The starting design is a nanobody that sits along an exposed strand of its target, the sensory rhodopsin transducer from Thermotogales, with CDR3 reaching toward neighboring loops. All structures and binding outcomes here are computed rather than measured.

Target sequence: MNGARKWFFPDGYIPNGKRGYLVSHESLCIMNTGDETAKIRITFLFEDSKPVVHEVEISPMKSLHLRLDKLGIPKCKPYSIMAESNVPVVMQLSRLDVGKNHYTLMTTIGYWEE

Starting nanobody: EVQLVESGGGVVQPGGSLRLSCAASGFTFEDYWMSWVRQAPGKGPEWVSSIIGQASAKLYADSVKGRFTISRDNSKNTLYLQMNSLRPEDTALYYCAKESDDSDIRGDYSSQGTLVTVSS

Modelled complex:
């Protein structure tokens, strides 16, 4: 059994800057090493608006790099991520923040619970 | 030239089913995420579902979970949306969209769409 069924990322943020062909974004990276399809309910929590929910399915022994900027999540607005899966998975969040005077890449493994 | 052509829309009663198709050309279809986006009369575009190039991951908006199934046939360069248990609020013009780095909900390439009307 690899990973966990509950994952949390308190610091989500999609920047809107660009630098040449590089576009700022945030990716939720998910790894399914099991033998069942992972069905994951991802909830985005905001400071001042109602949560947004997306459902994700990932085949056995597959990786997903989910570009959150492509899912209608508001840019330049802080959020947190709560994810619940029917089977254990592993999750990581990455952010590219680029603009005229900066180029910042960050990544973090999620906080998890069984 | 990238082309996306939707088909399969129509008029259906509540509870009914439709299967939308999107024929793609002008790019290596299997390399790109594909999405369905809909736009109801008088509303902005709403993302519905996405599928990655090898169909190993699928994403759904909460409003269509359990009722819609996205799929693709990379040998035919075709994207599908199976819509079951249709409701009046699913009435919209449905577009397929190709993955874009600019993060547009409808993608970089517009299409004519296919109209789905759910009414008695």

Numbering is sequential along each chain, not by an antibody scheme. Binder Ser56, Lys58 and Tyr60 pair backbone to backbone with target Ser59, Glu57 and Glu55. Alongside them, binder Trp33, Trp47, Ile52, Ala57 and Leu59 cover a mostly hydrophobic patch of target His54, Val56, Leu64, Leu66 and Leu71. Binder Asp62, Lys65, Glu99 and Asp102 form salt bridges with target Arg41, Glu55, Lys70 and Lys18, respectively. Each mutant is made from and compared with the working design, the best one so far.

The first mutant is Ser103Asp, at a CDR3 serine that hydrogen-bonds to target Asp69. This variant is predicted to bind worse, and the start is kept. It has no reliable modelled pose, so repulsion from Asp69 in this particular loop setting is only a guess.

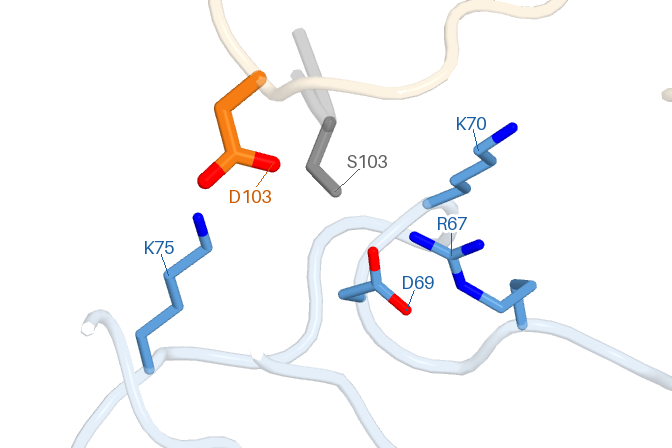
Ser103Asp overlaid on the earlier pose near target Arg67, Asp69 and Lys70, with the old side chain gray, the new one orange and target residues blue. Dashes in these pictures mark polar contacts in a single prediction; some don't hold up in repeat predictions, and the text doesn't count them.

Gln54Asp+Glu99Tyr+Ser103Asp combines that replacement with changes at Gln54, which has no steady partner, and Glu99, which pairs with target Lys70. With these, predicted binding improves, and this becomes the working design. Asp54 forms a salt bridge with target Lys62, Tyr99 rests against target Arg67 and Lys70, and Asp103 pairs with target Lys75. Binder Asp102 also gains a backbone hydrogen bond to Lys70. Matching acids to lysines plausibly helps, though no single replacement can take the credit. The effect of Asp103 seems to depend on its surroundings.

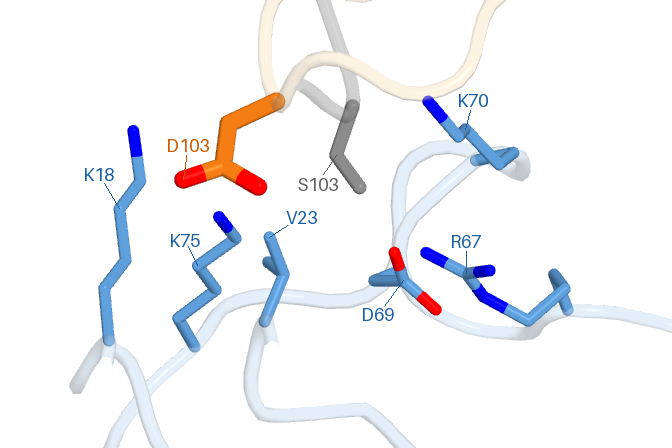
Ser103Asp with target Arg67, Asp69, Lys70 and Lys75.

Ser56Gly removes a side chain lying against target Lys62, at a position that also pairs with the backbone of target Ser59. In its presence, modelled binding appears greatly diminished. No dependable pose emerges. Glycine can make the same backbone bonds, but its flexibility and the missing side chain may destabilize this end of the paired strand.

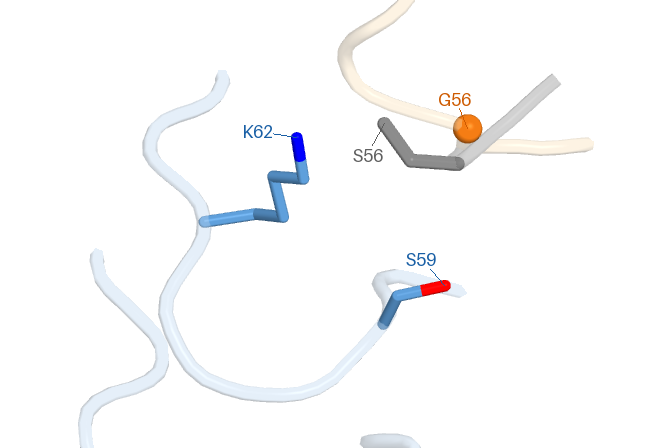
Ser56Gly overlaid on the earlier pose beside target Ser59 and Lys62.

Tyr99Glu+Ile105Lys reverts the tyrosine resting on target Arg67 and Lys70 and replaces an isoleucine that grazes Asp69 and Lys70. The pair is predicted to render the binder more potent, and both are carried forward. Neither new residue has a steady target contact, but binder Asp103 gains a salt bridge to target Arg67, and binder Asp104 to target Lys18. Meanwhile, binder Trp47 leaves target Leu71, and binder Ser100 and Asp102 lose their backbone hydrogen bonds to target Lys70. The benefit looks indirect, perhaps from a loop rearrangement that presents the acids better.

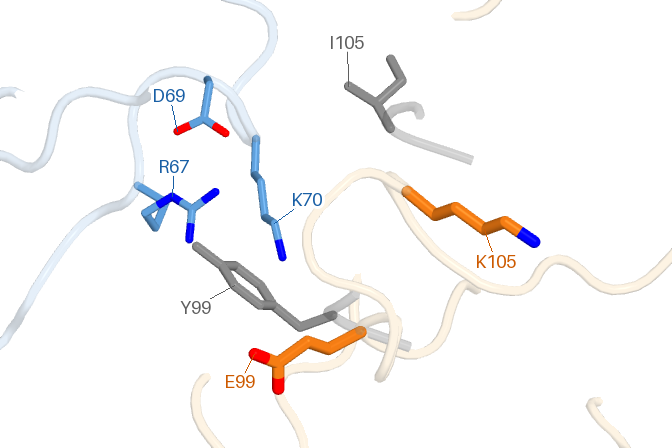
Tyr99Glu+Ile105Lys with target Arg67, Asp69 and Lys70.

Ser56His returns to the serine beside target Ser59 and Lys62. Compared with the working design, it produces tighter computed binding and is kept. His56 preserves the serine's contacts and adds a hydrogen bond to the backbone of target Ser63, while binder Arg106 settles against target Lys70. The imidazole probably helps by reaching a backbone group too distant for serine.

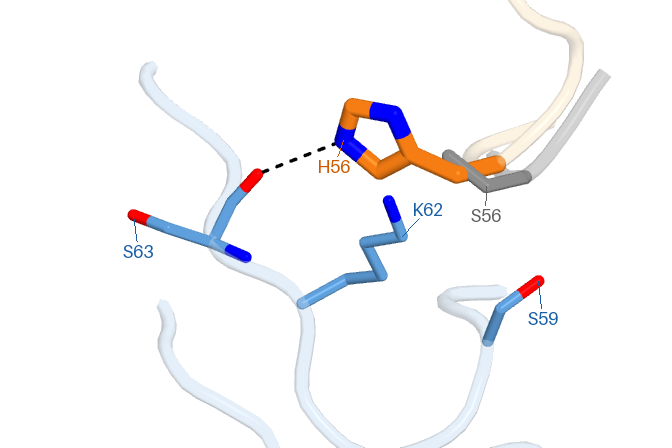
Ser56His with target Ser59, Lys62 and Ser63.

In Asp54Trp+Lys58Asn+Asp103Ile, the outgoing Asp54 pairs with target Lys62, Lys58 bonds to the backbone of target Glu57, and Asp103 touches target Val23 while bridging to Arg67 and Lys70. This variant is predicted to be strongly affinity-lowering. It cannot be placed reliably on the target. Swapping acids for hydrophobic groups beside positive charges is a likely cost, although Asn58 may contribute.

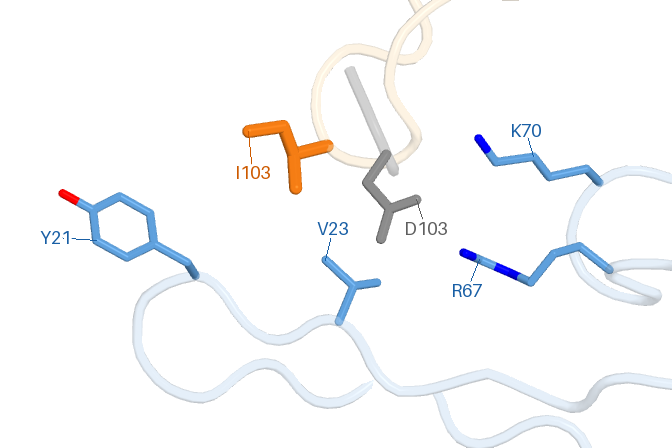
Asp103Ile overlaid on the earlier pose near target Tyr21, Val23, Arg67 and Lys70.

His56Asn+Asp103Tyr changes the histidine that reaches target Ser63 and the acid paired with target Arg67 and Lys70. The variant is expected to bind far worse. With no trustworthy pose, the explanation rests on chemistry: asparagine may not match histidine's reach, and tyrosine cannot replace a negative charge.

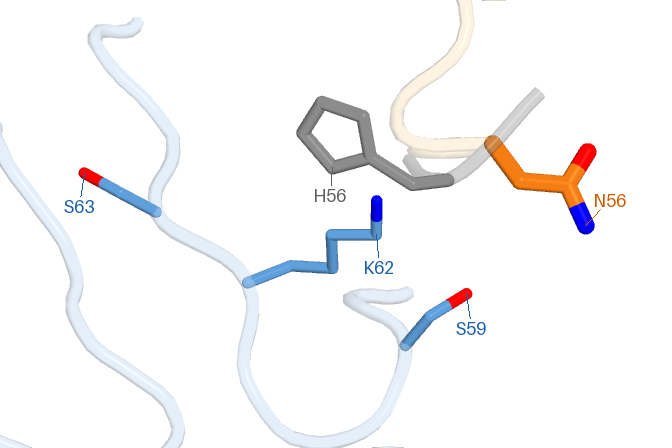
His56Asn with target Ser59, Lys62 and Ser63.

Leu59His+Lys105Gly replaces the leucine nestled against target Val56, Leu66 and Leu71, plus a lysine that only brushes Lys70. With this pair, predicted binding weakens sharply, and the pose is uncertain. A polar ring should suit that hydrophobic patch poorly, and glycine could also loosen CDR3.

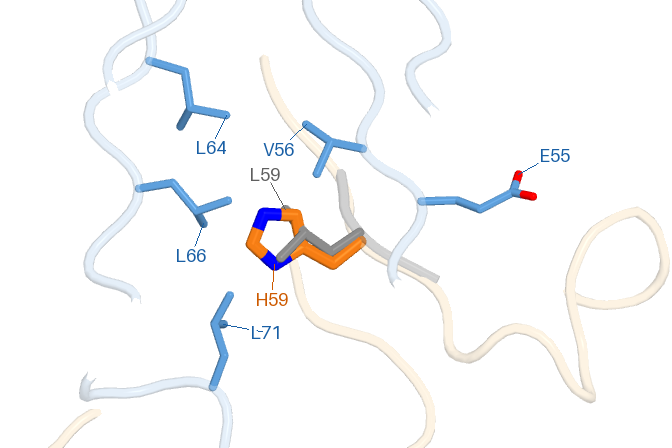
Leu59His with target Val56, Leu64, Leu66 and Leu71.

Asp104Trp+Lys105Glu+Arg106Asn alters a CDR3 stretch where Asp104 pairs with target Lys18, Lys105 grazes target Lys70 and Arg106 leans on that same lysine. In the presence of these replacements, computed binding appears much diminished. Trp104 only skims target Lys18 and Lys75, while Glu105 and Asn106 find no lasting partner. The lost salt bridge and arginine packing could both matter.

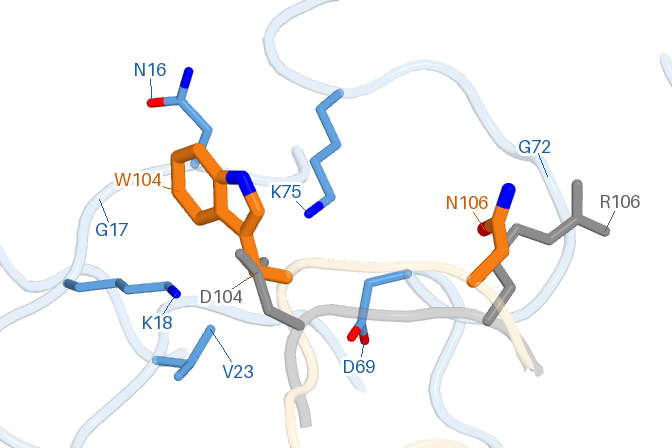
Asp104Trp and Arg106Asn with target Lys18, Val23, Asp69 and Lys75.

Gly107Phe puts a ring at a position with no steady target contact. It renders the binder more potent in the prediction and joins the working design. Phe107 also stays off the target, but neighboring binder Arg106 now lies against target Leu71. Direct contacts do not explain the gain; replacing glycine may restrict the loop to a useful shape.

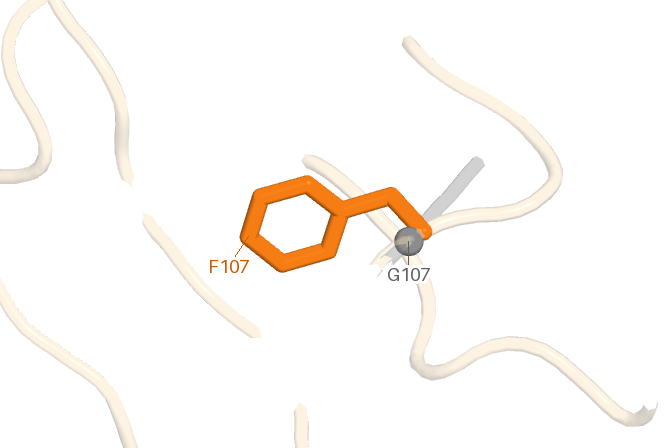
Gly107Phe, with no target residue close enough to draw.

His56Asn+Leu59Met changes the histidine contacting target Ser59, Lys62 and Ser63 and the leucine on target Val56, Leu66 and Leu71. Against the working design, it produces far looser predicted binding, with no convincing pose. Methionine is hydrophobic but more flexible and differently shaped. Still, both mutants containing Asn56 fare badly, so methionine cannot be singled out.

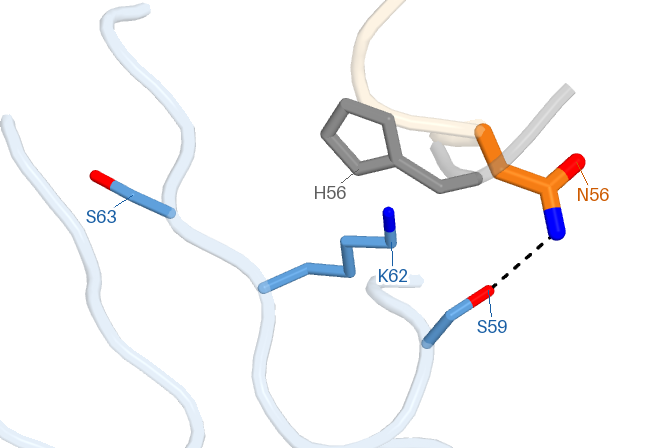
His56Asn beside target Ser59, Lys62 and Ser63.

In Lys58His+Asp104Tyr+Arg106Tyr, the outgoing residues contact, respectively, the backbone of target Glu57, target Lys18 and Val23, and target Lys70 and Leu71. The variant is computed to be strongly affinity-lowering. His58 keeps the backbone pairing and adds packing and a hydrogen bond with Glu57. Tyr104 retains the packing but loses the Lys18 salt bridge, and Tyr106 lies on target Asp69 and Lys70, bonding to the Asp69 backbone. Binder Trp33 and Glu99 even gain contacts with target Leu66 and Lys70, respectively. Apparently these additions do not offset the lost charge pairing or Leu71 contact.

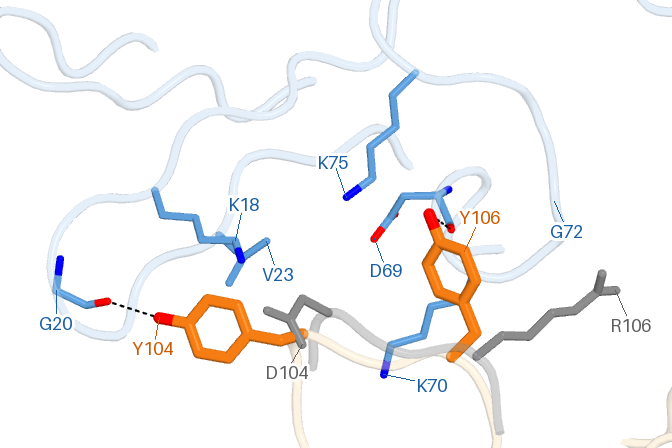
Arg106Tyr and Asp104Tyr with target Lys18, Val23, Asp69 and Lys70.

Ser100Phe enlarges a residue in only glancing contact with target Lys70. With it, modelled binding weakens greatly. Phe100 still just brushes that lysine, and binder Asp101 gains a backbone hydrogen bond to it, but binder Asp103 loses its hold on target Val23, Arg67 and Lys70. The bulky ring probably reshapes CDR3 at the expense of those contacts.

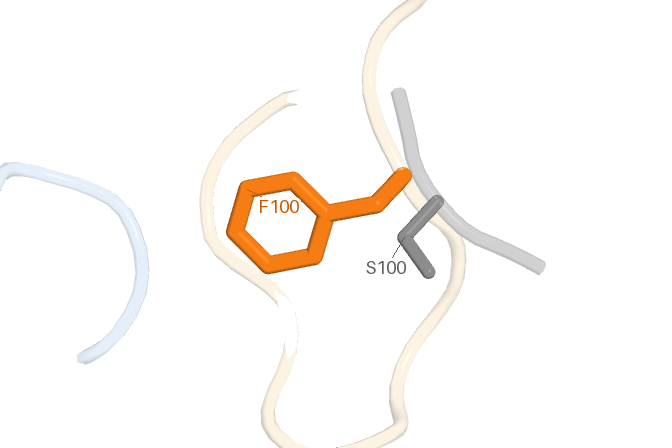
Ser100Phe, with no target residue near enough to show.

His56Tyr+Lys58Asn replaces residues paired with the backbone of target Ser59 and Glu57, the histidine also reaching Lys62 and Ser63. In their presence, predicted binding appears greatly diminished. The backbone pairing and Lys62 packing survive, but the Ser63 hydrogen bond disappears. That fits a specific role for histidine, though asparagine's weaker preference for strands could also hurt at position 58.

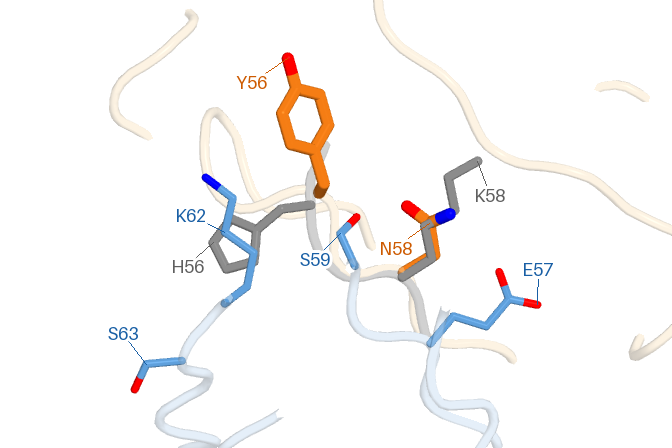
His56Tyr+Lys58Asn with target Glu57, Ser59, Lys62 and Ser63.

In Ile52Val+Ala57Ile+Arg106Tyr, the outgoing Ile52 grazes target Leu64, Ala57 sits against it, and Arg106 holds target Lys70 and Leu71. The combination is expected to render the binder far less potent. No reliable pose is available to show why. Isoleucine may crowd the space alanine fits, and Tyr106 again appears in a losing combination.

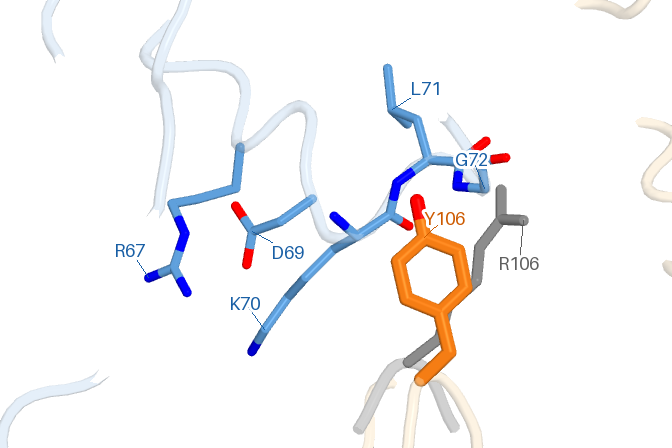
Arg106Tyr overlaid on the earlier pose near target Asp69, Lys70 and Leu71.

Trp33Tyr+Lys58Arg changes the tryptophan now resting on target Leu64 and the lysine paired with the backbone of target Glu57. Compared with the working design, it produces much looser computed binding. Arg58 keeps the backbone bond, whereas Tyr33 has no steady contact. The smaller ring may fail to reach the hydrophobic patch, although the two effects are not separated.

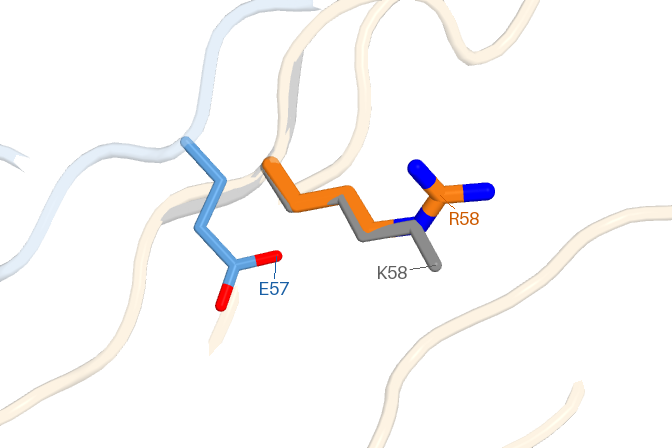
Lys58Arg with target Glu57.

The best design overall is the start with Gln54Asp+Ser56His+Ser103Asp+Ile105Lys+Gly107Phe, position 99 having returned to glutamate. It is predicted to bind far better than the start, and its interface is modelled with confidence.

Final sequence: EVQLVESGGGVVQPGGSLRLSCAASGFTFEDYWMSWVRQAPGKGPEWVSSIIGDAHAKLYADSVKGRFTISRDNSKNTLYLQMNSLRPEDTALYYCAKESDDDDKRFDYSSQGTLVTVSS

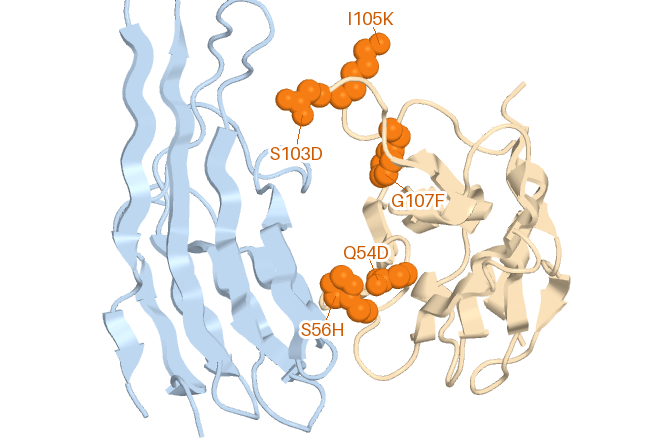
The whole final complex, with the target pale blue, the binder pale orange and side chains that differ from the start as orange spheres.

Against this target, the predictions favor backbone pairing through binder positions 56, 58 and 60, with histidine at 56 to reach target Ser63. Lysine stays at 58, though its alternatives appear only in combinations. The adjacent patch is covered by large aromatics at binder 33 and 47, a small alanine at 57 and leucine at 59. Around it, the favored design matches charges: binder Asp54 to target Lys62, Asp62 to Arg41, Lys65 to Glu55, Asp103 to Arg67 and Lys70, and Asp104 to Lys18. In CDR3, the predictions also favor a small residue at 100, arginine at 106 against target Lys70 and Leu71, and phenylalanine at 107, probably for loop shape.

The clearest things to avoid are glycine at binder 56 and a bulky ring at 100. Combined replacements also argue against giving up His56, shrinking Trp33, enlarging Ala57, making 59 polar, replacing Arg106, or trading the acids at 54, 103 and 104 for hydrophobic or aromatic side chains.